The target was an HTH HARE-type domain-containing protein from Pirellulaceae.

Target sequence: MARESIADVVVTVLEANKAPMTAKEIYDSINSKQLYEFKAKDPFAILRAQLNKHCVENQSKAASPRKLFTKSGDKYGLC

Starting antibody Fv, with heavy (HC) and light (LC) chains each numbered sequentially: VH: EVQLQQSGAELVRAGSSVKMSCKASGYNFTNYYMNWVKQRPGQGLEWIGYIDAYDGDTKYNEKFKGKTTLTVDKSSSTAYMQLRSLTSEDSAVYFCARGSALSRSFRFFYWGQGTTLTVSS VL: DISMTQGTSSLSARLGDRVTISCRASQDIGKNLNWYQQKPDGTVSLLIYYANNSLSGVPSRFSGSGSGTDYSLTISTLEQEDIATYFCQQGYSDPPTFGGGTKLEIK

Modelled complex:
Amino acid sequence: MARESIADVVVTVLEANKAPMTAKEIYDSINSKQLYEFKAKDPFAILRAQLNKHCVENQSKAASPRKLFTKSGDKYGLC
Amino acid sequence: EVQLQQSGAELVRAGSSVKMSCKASGYNFTNYYMNWVKQRPGQGLEWIGYIDAYDGDTKYNEKFKGKTTLTVDKSSSTAYMQLRSLTSEDSAVYFCARGSALSRSFRFFYWGQGTTLTVSS
Amino acid sequence: DISMTQGTSSLSARLGDRVTISCRASQDIGKNLNWYQQKPDGTVSLLIYYANNSLSGVPSRFSGSGSGTDYSLTISTLEQEDIATYFCQQGYSDPPTFGGGTKLEIK
Repeated sequence: MARESIADVVVTVLEANKAPMTAKEIYDSINSKQLYEFKAKDPFAILRAQLNKHCVENQSKAASPRKLFTKSGDKYGLC
Repeated sequence: EVQLQQSGAELVRAGSSVKMSCKASGYNFTNYYMNWVKQRPGQGLEWIGYIDAYDGDTKYNEKFKGKTTLTVDKSSSTAYMQLRSLTSEDSAVYFCARGSALSRSFRFFYWGQGTTLTVSS
Repeated sequence: DISMTQGTSSLSARLGDRVTISCRASQDIGKNLNWYQQKPDGTVSLLIYYANNSLSGVPSRFSGSGSGTDYSLTISTLEQEDIATYFCQQGYSDPPTFGGGTKLEIK
């Protein structure tokens, strides 16, 4: 069975919240609700990498063409 | 606001085909999978499959392979479902439902109003 | 496929009653269990995701609980607008599958 990607879990959190959230708020929500099991040494860094990878404002070559998030200040929302 | 507007009720004869639509608004259509769900009276809900609005890639519940074809038109933000070789077992309400952005996250935050299909013999 | 069983297909209760709707999965689904409300006009809405998390805007009288194979949806104080059919749905395994529904009526 395939598990959800981190990006899909973030979409779920943002859809359920119906308002933008900081990366820390998203991270805390994922952990408190047990929506994803992080196995990396630095799970918050992994989360932030996924947020930035799919962010409209990220134009680097490492960015995904599928832009799911937009950032205003320190908060991320769905685009 | 996110809206999924489905096409109107259909009355069709057995053996024919039908194509129904689901027009999306209020979000970036190509970022999300569109799912389809069948509801027969007293039979509950059955997941039919999804289509990735980004590239048109599809996945079908094995039960509906050969019966169903899912397509999208990006320019009109519309998903379509075609059912072929109709029988009375296909009489149901059919919903489109917006799924995940990147994978098989089966949480359906938004649903269309449903399209009622009646197959007459 | 994972089968989802709602043991009660129809339930009558009075306004103000506490109502509990049960849902059982044929295997452990890791709390990947969603609850949907279908109003009499056919409108379907997601209420609860991942067993016990409410969407913003869902009335606080709705709560979900459970783990493993056994899950429930509770309405603490039944209101007229809660007349609907309630479906559980597992998202753990492909294909996603739904319970048969519990139709809630006010007597």

All structures and binding changes described here were computed predictions, and none was observed experimentally.

## HC position 31

The first variant substituted N to K at HC position 31, in CDR-H1. The asparagine had hydrogen-bonded to the backbone of target K67 and packed against target L68. Computed against the starting design, the outcome was negative for binding. The lysine touched only target C79, and the backbones of HC A101 and L102 lost hydrogen bonds to target D8. A short amide probably suited this positively charged loop better than another long cation.

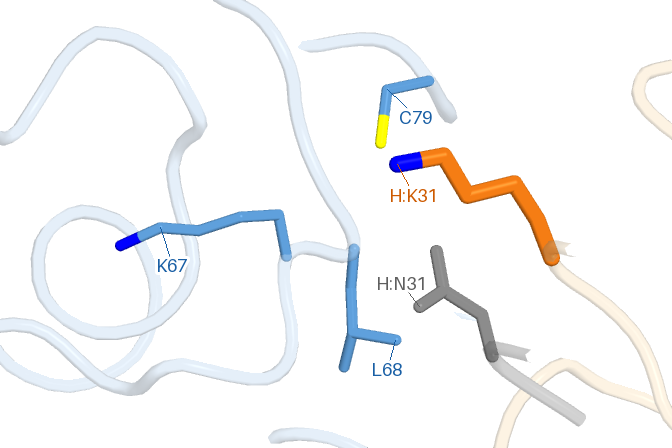
N to K at HC 31 near target K67, L68 and C79, with the old side chain gray, the new one orange and target residues blue. Dashes in these pictures mark polar contacts in a single prediction; the text goes by what most predictions agree on, which may be fewer bonds.

## HC position 107

R to F at HC position 107, in CDR-H3, replaced an arginine that formed a salt bridge with target E4 and a hydrogen bond with target T12. The substitution was expected to weaken binding. The phenylalanine merely rested against E4, and its lack of charge or hydrogen-bond donors likely explained the loss.

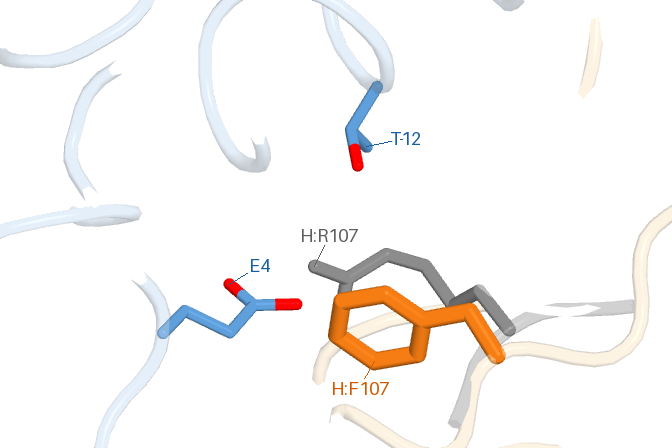
R to F at HC 107, with target E4 and T12.

## HC position 32

Y to A at HC position 32 removed a CDR-H1 ring that only grazed target V11, E15 and L78. The predicted verdict for binding was impairment. Alanine made no lasting contact, and HC L102 lost its packing against target H54 and R66, suggesting that the ring had helped position CDR-H3.

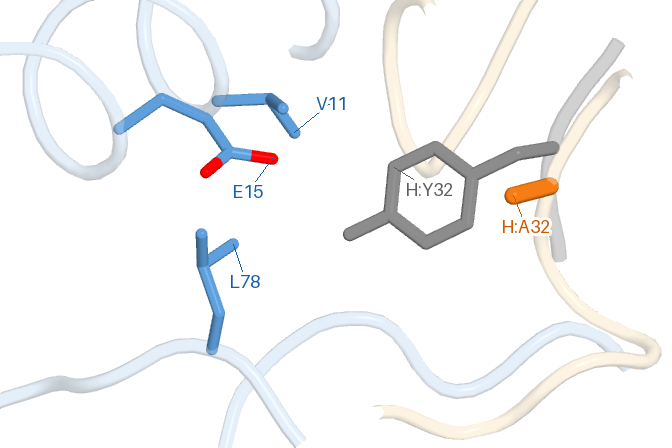
Y to A at HC 32, with target V11, E15 and L78.

## HC position 109

F to W at HC position 109 enlarged a CDR-H3 ring lying on target T12 and E15. The variant's predicted engagement with the target remained about steady. Tryptophan covered the same residues, while HC R107 and Y110 lost some packing, so the extra bulk apparently fitted without adding anything. The working design stayed unchanged.

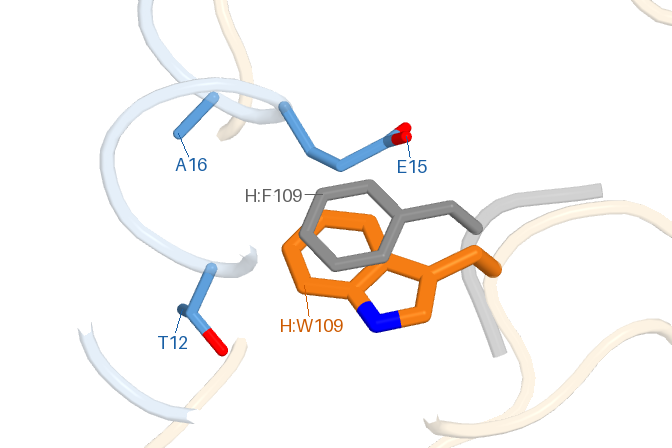
F to W at HC 109, with target T12, E15 and A16.

## HC position 52

D to P at HC position 52, in CDR-H2, removed a salt bridge to target R66. Relative to the working design, the variant was predicted to bind about the same, and it was not kept. Proline made no stable contact, but the HC N31 backbone gained a hydrogen bond to R66. Either this compensated or the salt bridge had contributed little.

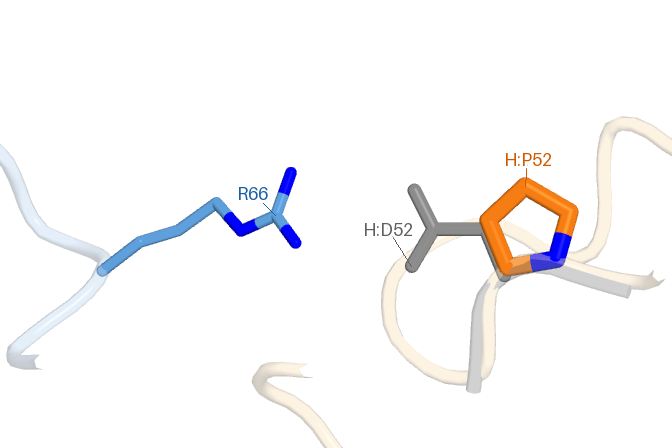
D to P at HC 52, with target R66.

## HC positions 54 and 105, LC position 49

This variant combined Y to I at HC position 54, S to G at HC position 105 and Y to W at LC position 49. HC Y54 had packed against target R66, HC S105 had hydrogen-bonded to target E4 and touched D8, and the framework residue LC Y49 had covered target T12, A16 and L35. The modelled complex seemed more loosely bound. Isoleucine and tryptophan kept the old partners, whereas glycine hardly reached E4. The missing hydroxyl was one possible cause, though no substitution was tested alone.

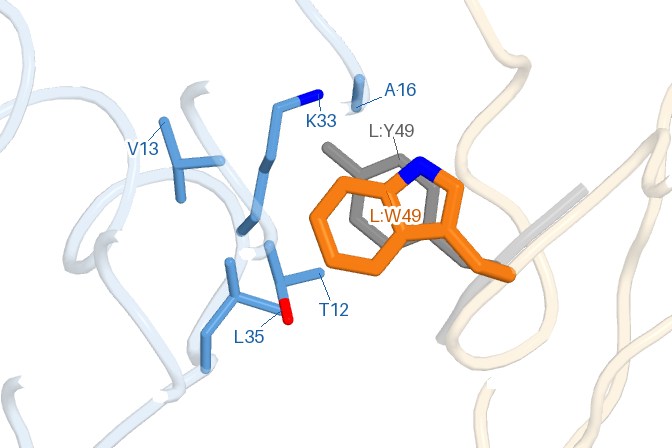
Y to W at LC 49, with target T12, V13, A16, K33 and L35.

## LC position 56

S to R at LC position 56, in CDR-L2, replaced a serine that touched target N17 and K18 and used its backbone to hydrogen-bond with target A16 and K18. The computed outcome was positive for binding, and the variant became the working design. Arginine preserved the backbone bonds and added hydrogen bonds to both the side chain and backbone of N17. Its reach and multiple donors probably suited this polar helix end.

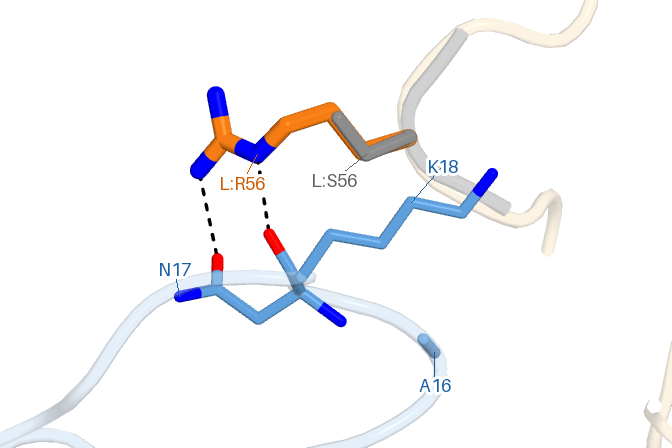
S to R at LC 56, with target A16, N17 and K18.

## HC positions 52, 101 and 106

Three HC substitutions came together: D to N at position 52, A to S at position 101 and F to I at position 106. HC D52 had paired with target R66, HC A101 had touched target L68 and bonded through its backbone to target D8, and HC F106 had no regular partner. The combination was expected to improve binding, and all three were carried forward.

Asparagine and serine only brushed R66 and D8, respectively, while isoleucine packed against target E4. HC S100 gained a hydrogen bond to target T12, and HC S105 let go of E4. CDR-H3 may have settled into a better fit, but no single substitution could be credited.

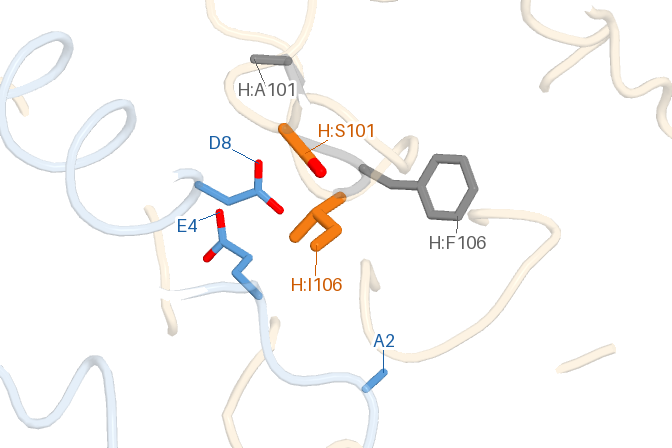
A to S at HC 101 and F to I at HC 106, with target A2, E4 and D8 and the old binder overlaid on the new pose.

## HC position 105

S to K at HC position 105 altered a CDR-H3 residue that by then had no persistent target contact. The predicted verdict was severe impairment. Lysine found no partner either, while HC S100 lost its bond to target T12 and HC N31 its packing on target L68. The damage was presumably indirect, perhaps through the loop's shape.

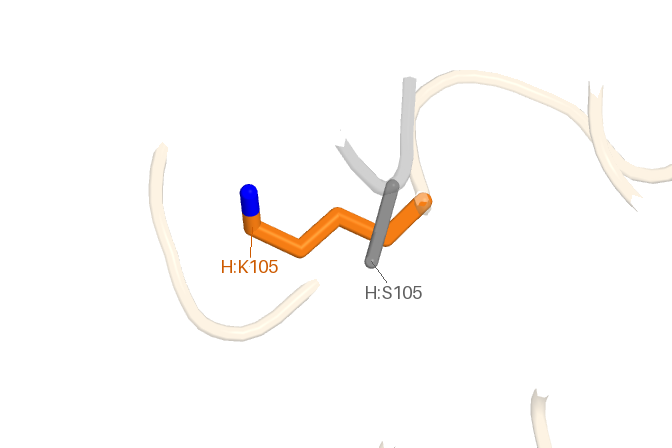
S to K at HC 105, with no target residue near enough to draw.

## HC position 28

N to M at HC position 28 replaced a CDR-H1 residue in marginal contact with target K67 and C79. Modelled engagement remained much the same, and the variant was set aside. Methionine packed against C79, but HC S100 lost its bond to target T12, possibly offsetting any gain.

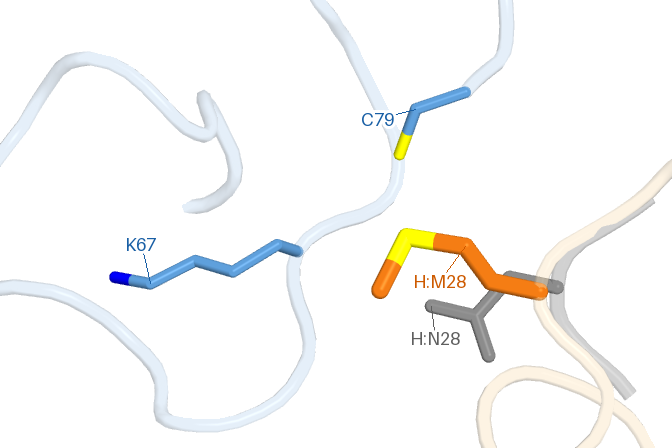
N to M at HC 28, with target K67 and C79.

## HC position 33

Y to G at HC position 33 removed a CDR-H1 ring with no consistent target contact. Relative to the working design, the variant was predicted to bind better, and it took that design's place. Glycine made no contact itself, but HC N31 gained packing and a backbone hydrogen bond with target R66, and HC Y32 reached target L68. Although HC L102 lost a bond to target D8, removing the ring probably let CDR-H1 sit closer.

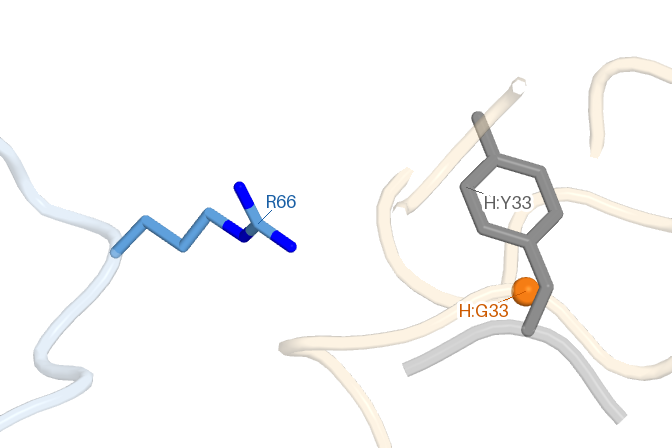
Y to G at HC 33, with target R66.

## HC position 109 revisited

F to Y at HC position 109 added a hydroxyl to the ring on target T12 and E15. The modelled complex seemed far more loosely bound. Tyrosine hydrogen-bonded to the side chain and backbone of T12, while HC R107 lost its packing there. Since tryptophan had been tolerated, albeit in an earlier design, size was an unlikely cause. The hydroxyl may instead have cost more to bury than its bonds repaid.

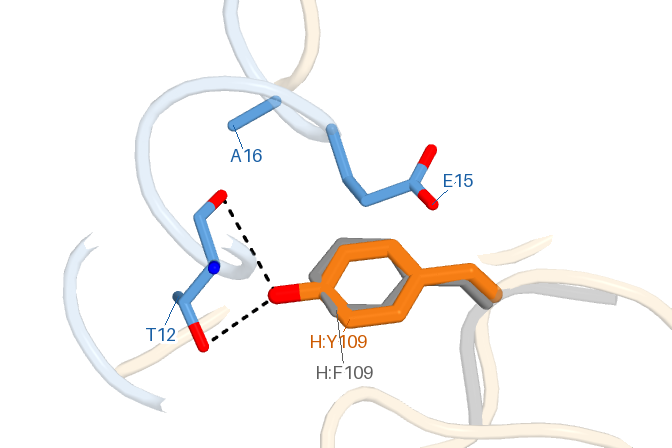
F to Y at HC 109, with target T12, E15 and A16.

## HC position 101

S to V at HC position 101 replaced a serine that now hydrogen-bonded to target D8. The computed outcome was negative for binding. Valine only packed against D8, and HC N31, Y32 and S100 lost contacts with target R66 or L68. A branched, nonpolar group probably fitted poorly beside the carboxylate.

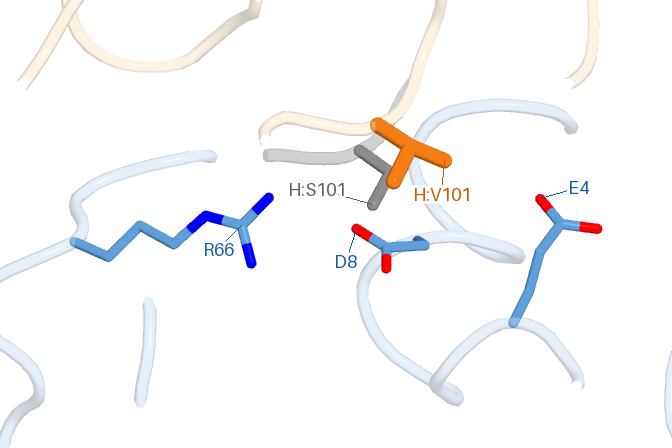
S to V at HC 101, with target E4, D8 and R66.

## HC positions 27, 28 and 101

This HC variant carried Y to M at position 27, N to S at position 28 and S to E at position 101. The first two residues had grazed target C79, the asparagine also reaching target K67, while HC S101 had bonded to target D8. The set was expected to weaken binding. Methionine lost contact, the new serine still brushed C79, and glutamate lay against D8 and near target E4. Charge repulsion was a plausible cause, though it was not isolated.

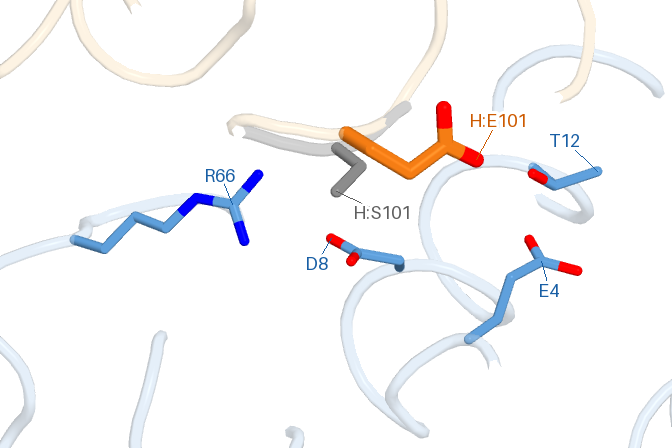
S to E at HC 101, with target E4, D8, T12 and R66.

## LC positions 49, 50 and 56

The LC received Y to V at position 49, Y to F at position 50 and R to Q at position 56. LC Y49 had covered target T12, A16 and L35; LC Y50 had packed on target Q34 and L35 and bonded to the Q34 backbone; and LC R56 had bonded to target A16, N17 and K18. The predicted verdict was impairment. Valine fell out of contact, phenylalanine kept only the packing, and glutamine retained just the A16 hydrogen bond along with its packing. Any of these losses could have mattered.

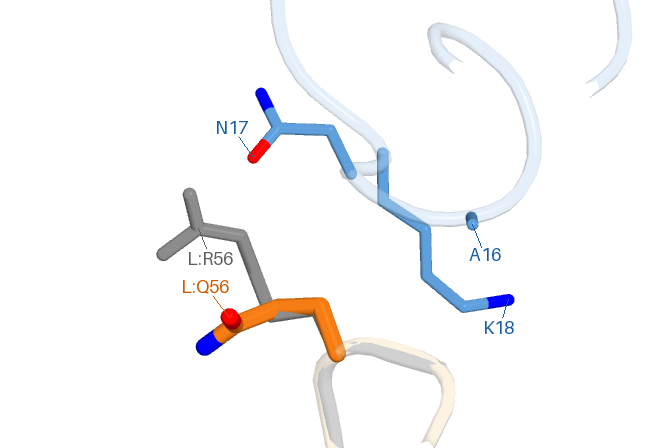
R to Q at LC 56, with target A16, N17 and K18.

## HC position 110, LC positions 49 and 56

Y to W at HC position 110 accompanied Y to R at LC position 49 and R to H at LC position 56. HC Y110 had packed against and bonded to target E15, while the LC residues had covered target T12, L35 and A16 through K18. Predicted engagement faded sharply, and the pose shifted. Tryptophan kept the E15 bond without the packing, arginine bonded to T12 but left A16, and histidine merely touched A16. The weakened LC contacts may have let the binder slip, though the effects could not be separated.

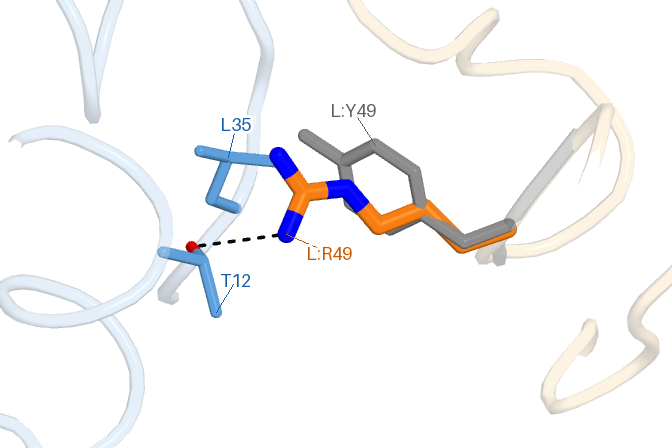
Y to R at LC 49, with target T12 and L35 and the old binder overlaid on the new pose.

## What the predictions favored

The best design carried Y to G at HC 33, D to N at HC 52, A to S at HC 101, F to I at HC 106 and S to R at LC 56. It was predicted to bind far better than the start, with a confidently modelled interface.

Final sequence: VH: EVQLQQSGAELVRAGSSVKMSCKASGYNFTNYGMNWVKQRPGQGLEWIGYINAYDGDTKYNEKFKGKTTLTVDKSSSTAYMQLRSLTSEDSAVYFCARGSSLSRSIRFFYWGQGTTLTVSS VL: DISMTQGTSSLSARLGDRVTISCRASQDIGKNLNWYQQKPDGTVSLLIYYANNSLRGVPSRFSGSGSGTDYSLTISTLEQEDIATYFCQQGYSDPPTFGGGTKLEIK

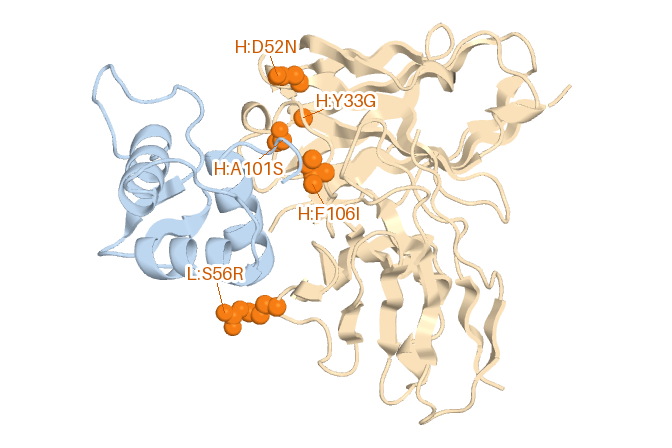
The final complex, with the target pale blue, the binder pale orange and side chains differing from the start as orange spheres.

Against the target's acidic face, the predictions favored arginine at HC 107 for E4 and T12, and small hydroxyl-bearing residues at HC 100 and 101 for E4, T12 and D8. HC R98 and Y110 held target E15, beside a phenylalanine at HC 109. Target R66 to L68 suited an amide at HC 31, a ring at HC 32 and glycine at HC 33, with no apparent need for a salt bridge from HC 52. On the LC, the favored arrangement kept tyrosines at 49 and 50 over target L35 and placed arginine at 56 to bond with target N17.

The predictions argued against lysine at HC 31 or 105, alanine at HC 32, phenylalanine at HC 107, tyrosine at HC 109 and valine at HC 101. On evidence from combined substitutions only, they also disfavored an acid at HC 101 and replacing LC Y49 or R56.